Nanobody design against a phage tail protein

The binder covers a surface where two helices and a neighbouring pair of strands meet on a phage tail protein from Alphaproteobacteria. All structures and binding outcomes here come from computation, and none has been measured.

Target sequence: MTETATLRARLRALETAKYALLAGEAVASVSHDGKSVSYSRGDLAAINAGIAEIKAQLGMGRRRAVGVRFG

Starting nanobody: QVQLQESGGGLVQPGGSLRLSCAASGSSFSSSIMGWYRQVPGKERELVATIFTGGGTDFADSARGRFTISRGNAKNTVYLQMNNLKPEDTAVYYCWSIDLATSLPVTWGQGTQVTVSS

A model of the two together, with the target as the first chain:
Amino acid sequence: MTETATLRARLRALETAKYALLAGEAVASVSHDGKSVSYSRGDLAAINAGIAEIKAQLGMGRRRAVGVRFG
Amino acid sequence: QVQLQESGGGLVQPGGSLRLSCAASGSSFSSSIMGWYRQVPGKERELVATIFTGGGTDFADSARGRFTISRGNAKNTVYLQMNNLKPEDTAVYYCWSIDLATSLPVTWGQGTQVTVSS
């Protein structure tokens, strides 16, 4: 399995967990590579950091929710 | 299983400095993103600093220019150097980690109190 394919699978797992938590689930469980990992809303900062790093490594550009303010 | 042990908190006067340490055990340190957040009683948690696996760093606006974050790879430890401390920096500081090379677990430390008071 290439490093890119591994990174994409991990990105999908983290994004699935993120959106489940944002949709109101108390715990988001994801399964990949035969393993199950659970996340809570307290993990969102770490999840977002992981997503941003994986996207950067894949060349997918910008970090989500960049703190750009107008005004 | 990853465990995080925080230390270095305490009481300091405004303008002072502290260095927090977060020692990690049980996982590949070099494949982990690590960071710090803080919680002021009665307020929401605030992300303070992140150090990425490649060594890049990011900081909250309130910390930028005053705090630095670094890795001691030989000691599996992340450091948060806090300079020019202000009363509004008073909080419980938590270390966190996510290991990108394994099943993507997130681990949290127990917290260390930082109090900045004149």

Residues are numbered sequentially along each chain, without an antibody numbering scheme. At the start, the binder's CDR1 and CDR2 meet the target's A49 and E53, while CDR3 spans R10, L14, Y39 and the helix running from D43 to I54. Every mutation is in the binder, and each variant is compared with the reference, the best design so far.

1. Would F52Y+I98L strengthen the predicted grip on the target? Yes, it does, and this variant becomes the reference. In CDR2, Y52 keeps the old ring's contacts with the target's A49 and E53 and also reaches V66. In CDR3, L98 trades isoleucine's packing against target A46 for light contact with L14, A46 and G50. Either mutation could be responsible.

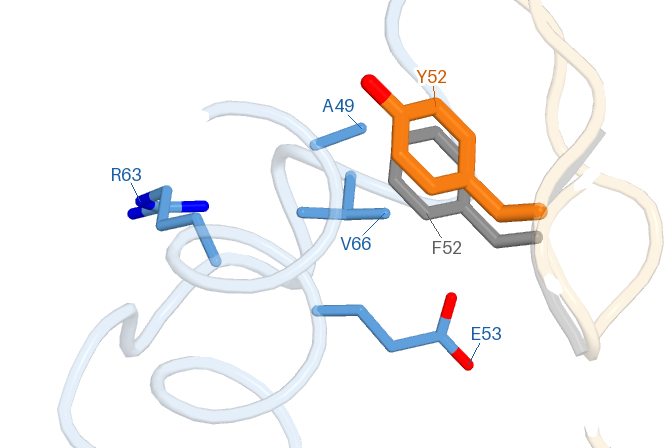
F52Y near target A49, E53 and V66, with the old side chain gray, the new one orange and target residues blue. Throughout, dashed lines are the polar contacts of just the one model drawn; some don't hold up in repeat predictions, and the text doesn't count them.

2. Suppose T53S+T102V is swapped in: is that an upgrade for predicted binding? No, a downgrade. In CDR2, serine keeps threonine's backbone and side-chain hydrogen bonds to the target's E53 but, a methyl group shorter, no longer rests against it. In CDR3, V102 still brushes target R10 and loses a faint contact with H32. These small losses do not single out a cause.

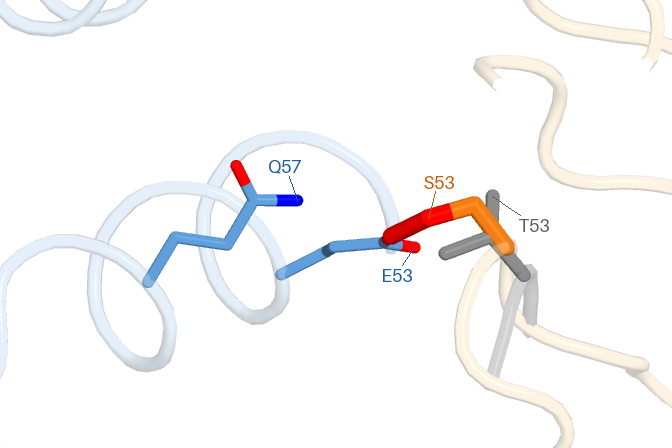
T53S beside target E53 and Q57.

3. Is modelled binding preserved in the S30G+P105E variant? Preserved and improved, so both mutations carry forward. CDR1 position 30 has no lasting target contact before or after, and CDR3 position 105 only grazes the target's V37 either way. The binder's T102, however, gains a backbone hydrogen bond to target H32. Removing a rigid proline may let the loop settle against that strand.

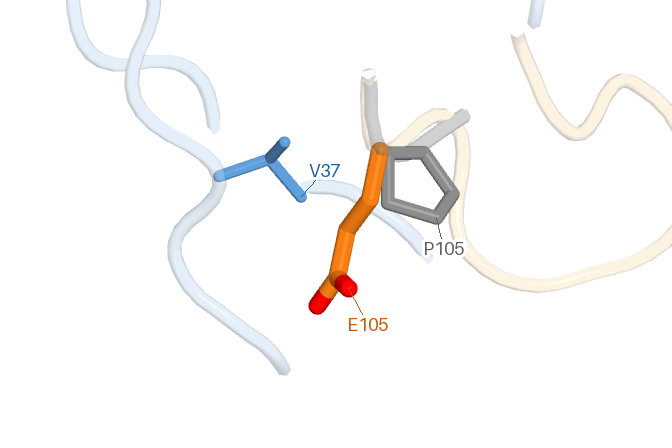
P105E beside target V37.

4. Does T53S+G54Y rate as positive, negative or null for predicted affinity? Null, most likely, and the reference stands. S53 again keeps its hydrogen bonds to the target's E53 while giving up packing. Next door in CDR2, Y54 lays a ring against E53 where glycine had no steady contact, and the binder's L100 gains contact with target G50. Gains and losses may cancel.

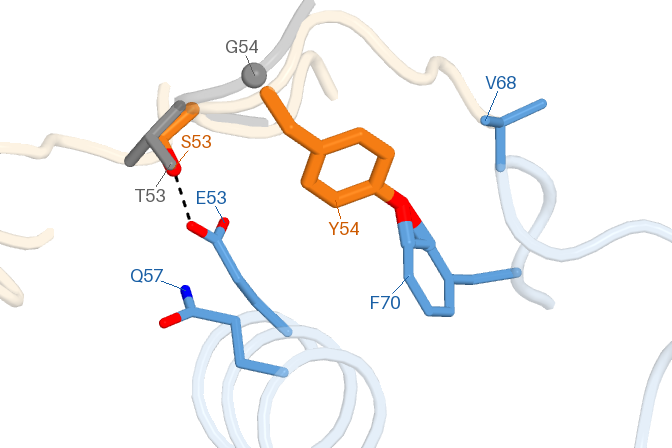
T53S and G54Y with target E53, Q57, V68 and F70.

5. Would Y52R+L100A+L104N tighten the modelled grip? No, it weakens it greatly, and no reliable binding arrangement emerges. In the reference, Y52 covers the target's A49 and E53, while in CDR3 L100 lies against E53 and I54, and L104 against R10 and H32. Exchanging all three for charged, small or polar residues probably removes too much hydrophobic surface.

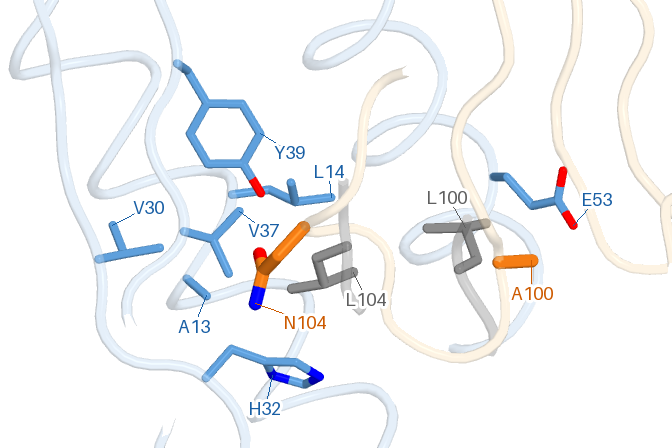
L104N and L100A laid onto the earlier design's pose, near target L14, H32, Y39 and E53.

6. If T53G+L98I+L100F goes in, is predicted binding upgraded? No, it is sharply downgraded. G53 loses threonine's hydrogen bonds and packing with the target's E53, keeping only a glancing contact. I98 meets target A46 as leucine does, and F100 retains its predecessor's contacts with R10, E53 and I54. The clearest loss is at binder position 53, though the larger ring at 100 may also cost something.

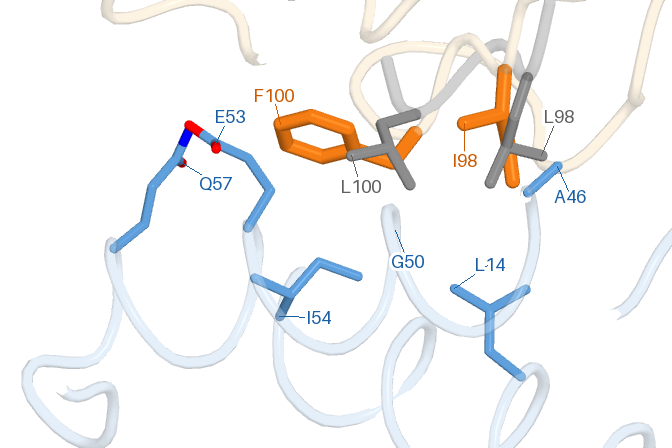
L100F and L98I near target A46, G50, E53 and I54.

7. Does modelled binding survive Y52V+L98F+S103R? It is greatly reduced. The smaller V52 loses the target's A49 and hardly reaches E53, and the binder's T53 loses its backbone bond and packing there. In CDR3, R103 puts a positive charge near target K35, which is likely repulsive. F98 extends its contacts from target A46 to L14, Y39 and G50, without rescuing the variant.

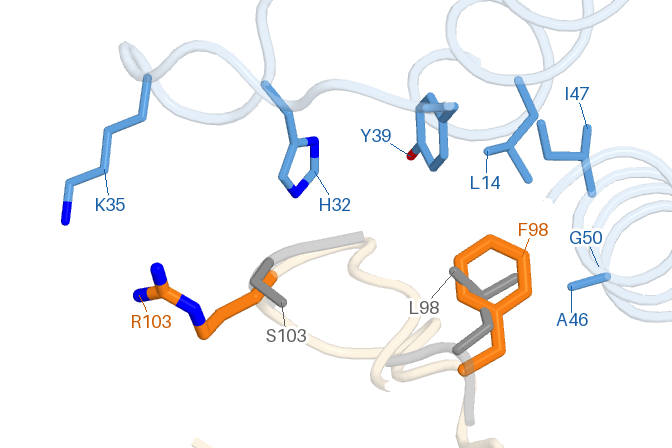
L98F and S103R near target L14, K35, Y39 and A46.

8. Is T53V+V106S positive, negative or null for computed affinity? Strongly negative, most likely. V53 keeps the backbone bond and packing with the target's E53 but has no hydroxyl for the side-chain bond. In CDR3, V106 lies against target Y39, D43 and A46, and serine replaces all that with a hydrogen bond to D43. That may be a poor trade for nonpolar packing.

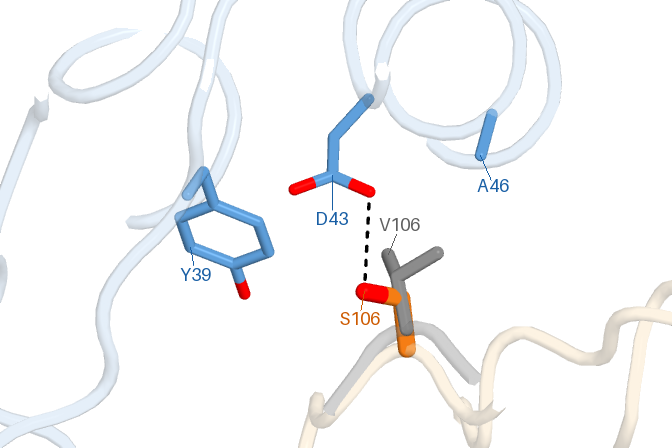
V106S among target Y39, D43 and A46.

9. Would A101G+L104F strengthen the predicted hold? No, it weakens it. In CDR3, G101 loses alanine's backbone hydrogen bond to the target's R10. F104 keeps leucine's contacts and adds target L14, but elsewhere the binder's L100 leaves target I54 and T102 loses its bond to H32. A flexible glycine, a bulky ring or both may unsettle the loop.

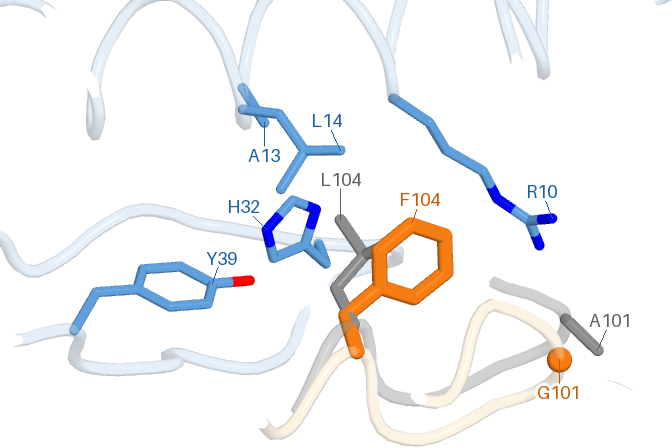
L104F and A101G near target R10, L14, H32 and Y39.

10. Suppose the mutations are T53I+S103T: an upgrade in modelled binding? More of a wash, so the reference stays. I53 keeps the backbone bond and packing with the target's E53, and T103, like serine, just skims target H32 and V37. The side-chain bond to E53 therefore looks dispensable, which points toward V106S as the likelier problem in variant 8.

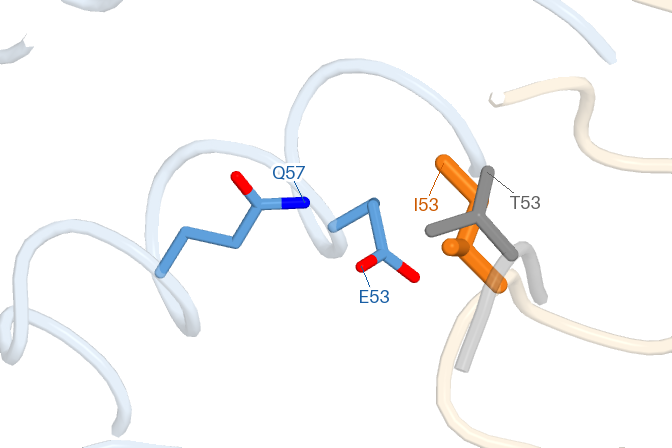
T53I beside target E53 and Q57.

11. Is predicted binding preserved with T50L+G54Y+T102V? Preserved and improved, making this the new reference. In CDR2, L50 turns a faint contact with the target's A49 into packing, and Y54 settles against E53. V102 keeps the backbone bond to target H32, and the binder's framework Y37 gains contact with target G42. Fuller coverage of the helix plausibly helps. G54Y and T102V each appeared earlier in variants that brought no gain, but with different partners, so T50L cannot take sole credit.

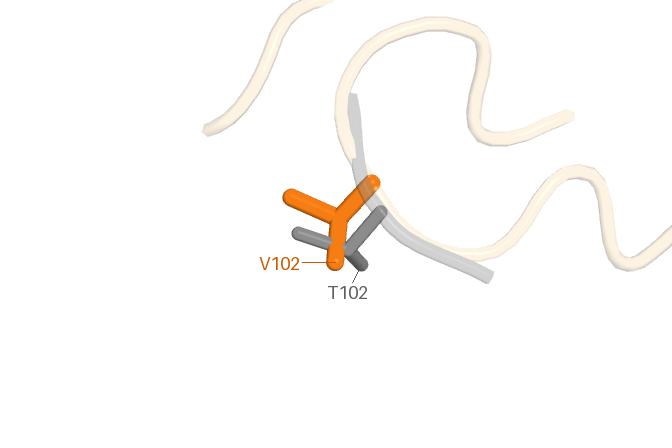
T102V, with no target residue close enough to be drawn.

12. How does I33T+L98N rate for predicted affinity: positive, negative or null? Very negative, with no dependable pose in the model. In the reference, CDR1's I33 rests against the target's A49 and E53, while L98 lightly touches A46 and G50. Alanine and glycine offer no side-chain hydrogen-bond partners, so polar replacements probably suit this face poorly.

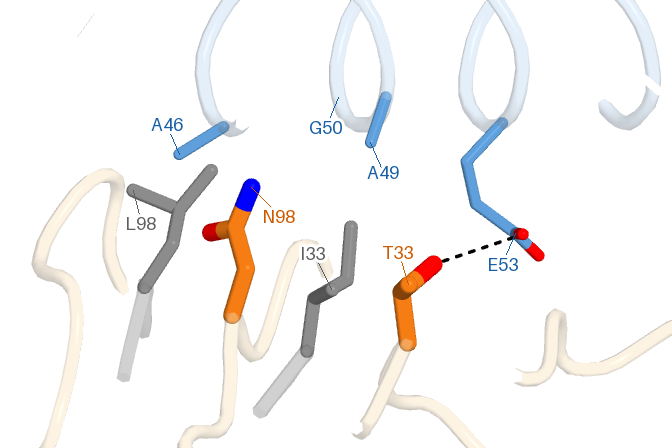
I33T and L98N near target A46, A49, G50 and E53.

13. Would L98W+E105W firm up the modelled grip? No, it loosens it greatly. Both tryptophans add contact, W98 with the target's L14, A46 and G50, and W105 with K35 and V37. Yet the binder's Y37 loses target G42 and A45, and its Y54 loses E53. The large rings may prop the binder away from the helix.

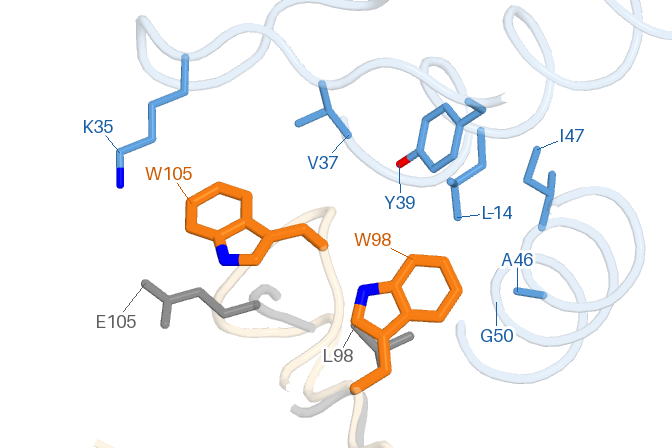
L98W and E105W near target L14, K35, V37 and A46, with the old binder laid onto the new pose.

14. With L50Y+Y52D swapped in, is predicted binding any better? No, it is about even, and the reference is kept. Y50 covers the target's A49 as leucine does. D52 gives up A49 and puts a negative charge beside target E53, while the binder's Y54 gains contact with Q57. The contacts do not clearly explain why the like charges are tolerated.

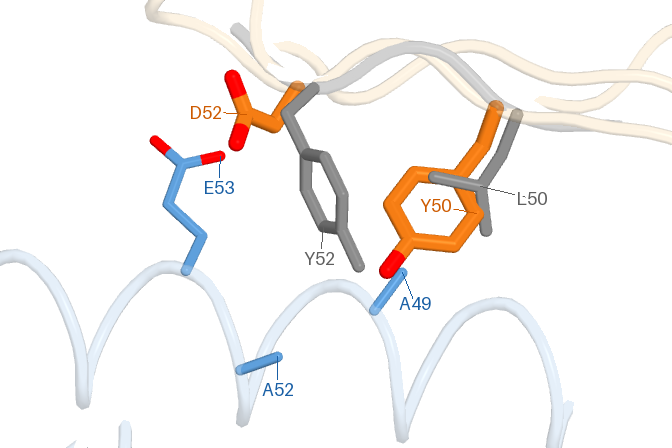
Y52D and L50Y near target A49, A52 and E53.

15. Is computed binding retained in Y54S+A101S+L104F? No, it falls steeply, and the binder adopts a different pose. Position 54 leaves the target's E53 for Y39, and S101 loses the backbone bond to R10. F104 abandons target R10, H32 and Y39 for L14 and G50. With the whole interface rearranged, no single mutation can be blamed.

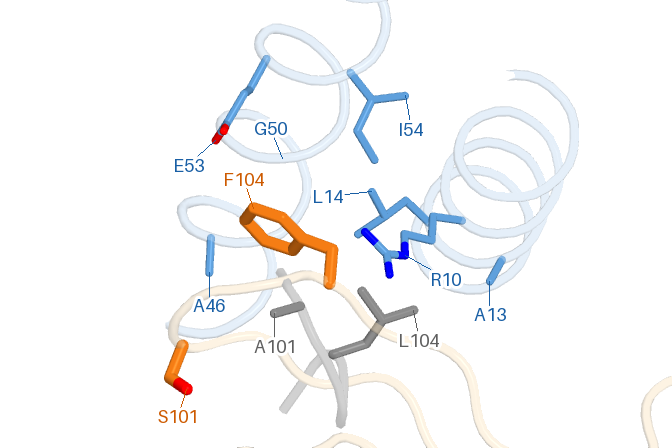
L104F and A101S near target R10, L14, G50 and I54.

16. Is Y52G+L100F+L104I a positive, a negative or a null for predicted affinity? A large negative, most likely, with a shifted pose. G52 loses the target's A49 and nearly all contact with E53, against which the binder's T53 and Y54 also stop packing. F100 trades target G50 for Q57, and I104 adds L14 and V37, but the binder's V102 loses its bond to H32. CDR2's looser seating may outweigh the additions.

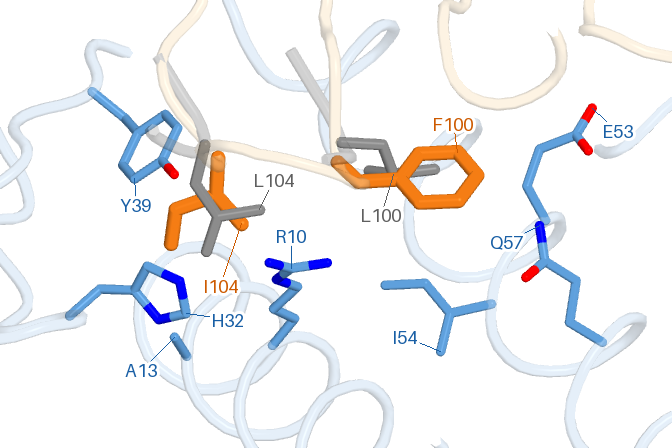
L104I and L100F near target R10, H32, Y39, E53 and I54.

17. Would S103A+L104G improve the predicted grip? No, it makes it much weaker. A103 gains packing with the target's H32 and a backbone bond to Y39. G104 keeps its own backbone bond to Y39 but loses leucine's packing against R10 and H32. The binder's Y37, L50 and V102 also lose contacts, suggesting that the leucine side chain helps seat the wider interface.

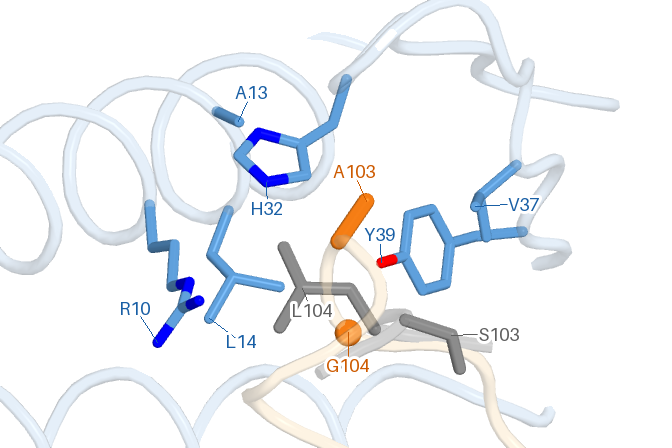
L104G and S103A near target R10, H32, V37 and Y39.

18. Suppose Y52F+L100F is introduced: does modelled binding get an upgrade? No, a heavy downgrade. F52 keeps the target's E53 but loses A49, as does the binder's L50. F100 has the same partners as leucine, so its contacts explain little. Still, every variant carrying L100F fares much worse, hinting that the ring fits poorly, though it is never tested alone.

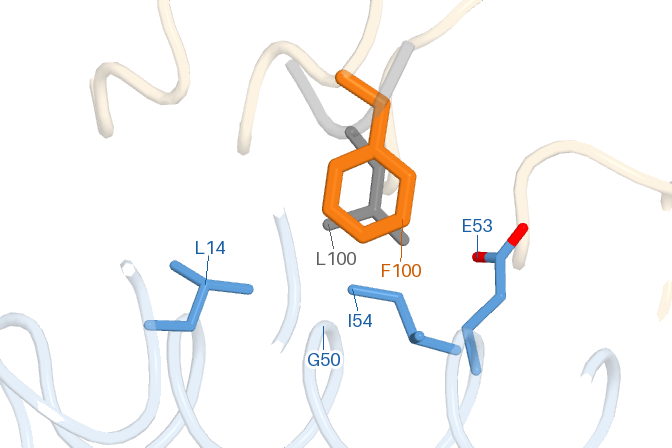
L100F near target L14, G50, E53 and I54.

The best design overall is variant 11, which carries S30G+T50L+F52Y+G54Y+I98L+T102V+P105E. It is predicted to bind far better than the starting nanobody, with moderate confidence in the modelled interface.

Final sequence: QVQLQESGGGLVQPGGSLRLSCAASGSSFGSSIMGWYRQVPGKERELVALIYTYGGTDFADSARGRFTISRGNAKNTVYLQMNNLKPEDTAVYYCWSLDLAVSLEVTWGQGTQVTVSS

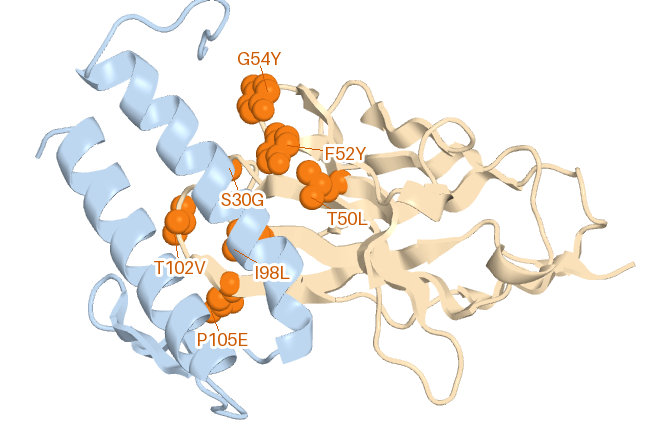
The final complex, with the target pale blue, the binder pale orange and side chains that differ from the start as orange spheres.

So what does this target want from a binder? The predictions favor close, largely nonpolar coverage of its helix from G42 to I54. The binder's I33, L50 and Y52 cover target A49, W96 meets A46, and framework Y37 and W108 add hydrogen bonds near the start of that helix. Target E53 is surrounded by binder positions 52 to 54. Position 53 accepts threonine or isoleucine, both of which keep the backbone bond and packing, and an acid at 52 is tolerated alongside Y50.

In CDR3, the predictions favor medium-sized aliphatic side chains: leucine at 98, 100 and 104, and valine at 106. They also favor a loop shape that keeps backbone hydrogen bonds to the target's R10, H32 and Y39.

Because the mutations come in groups, the cautions are inferences. The models disfavor aromatic rings at binder positions 98, 100 and 104, polar residues at 33, 98, 104 and 106, glycine at 52, 53, 101 and 104, and a positive charge near the target's K35. Extra contact at one position is of little predicted use when the binder loses its seating elsewhere.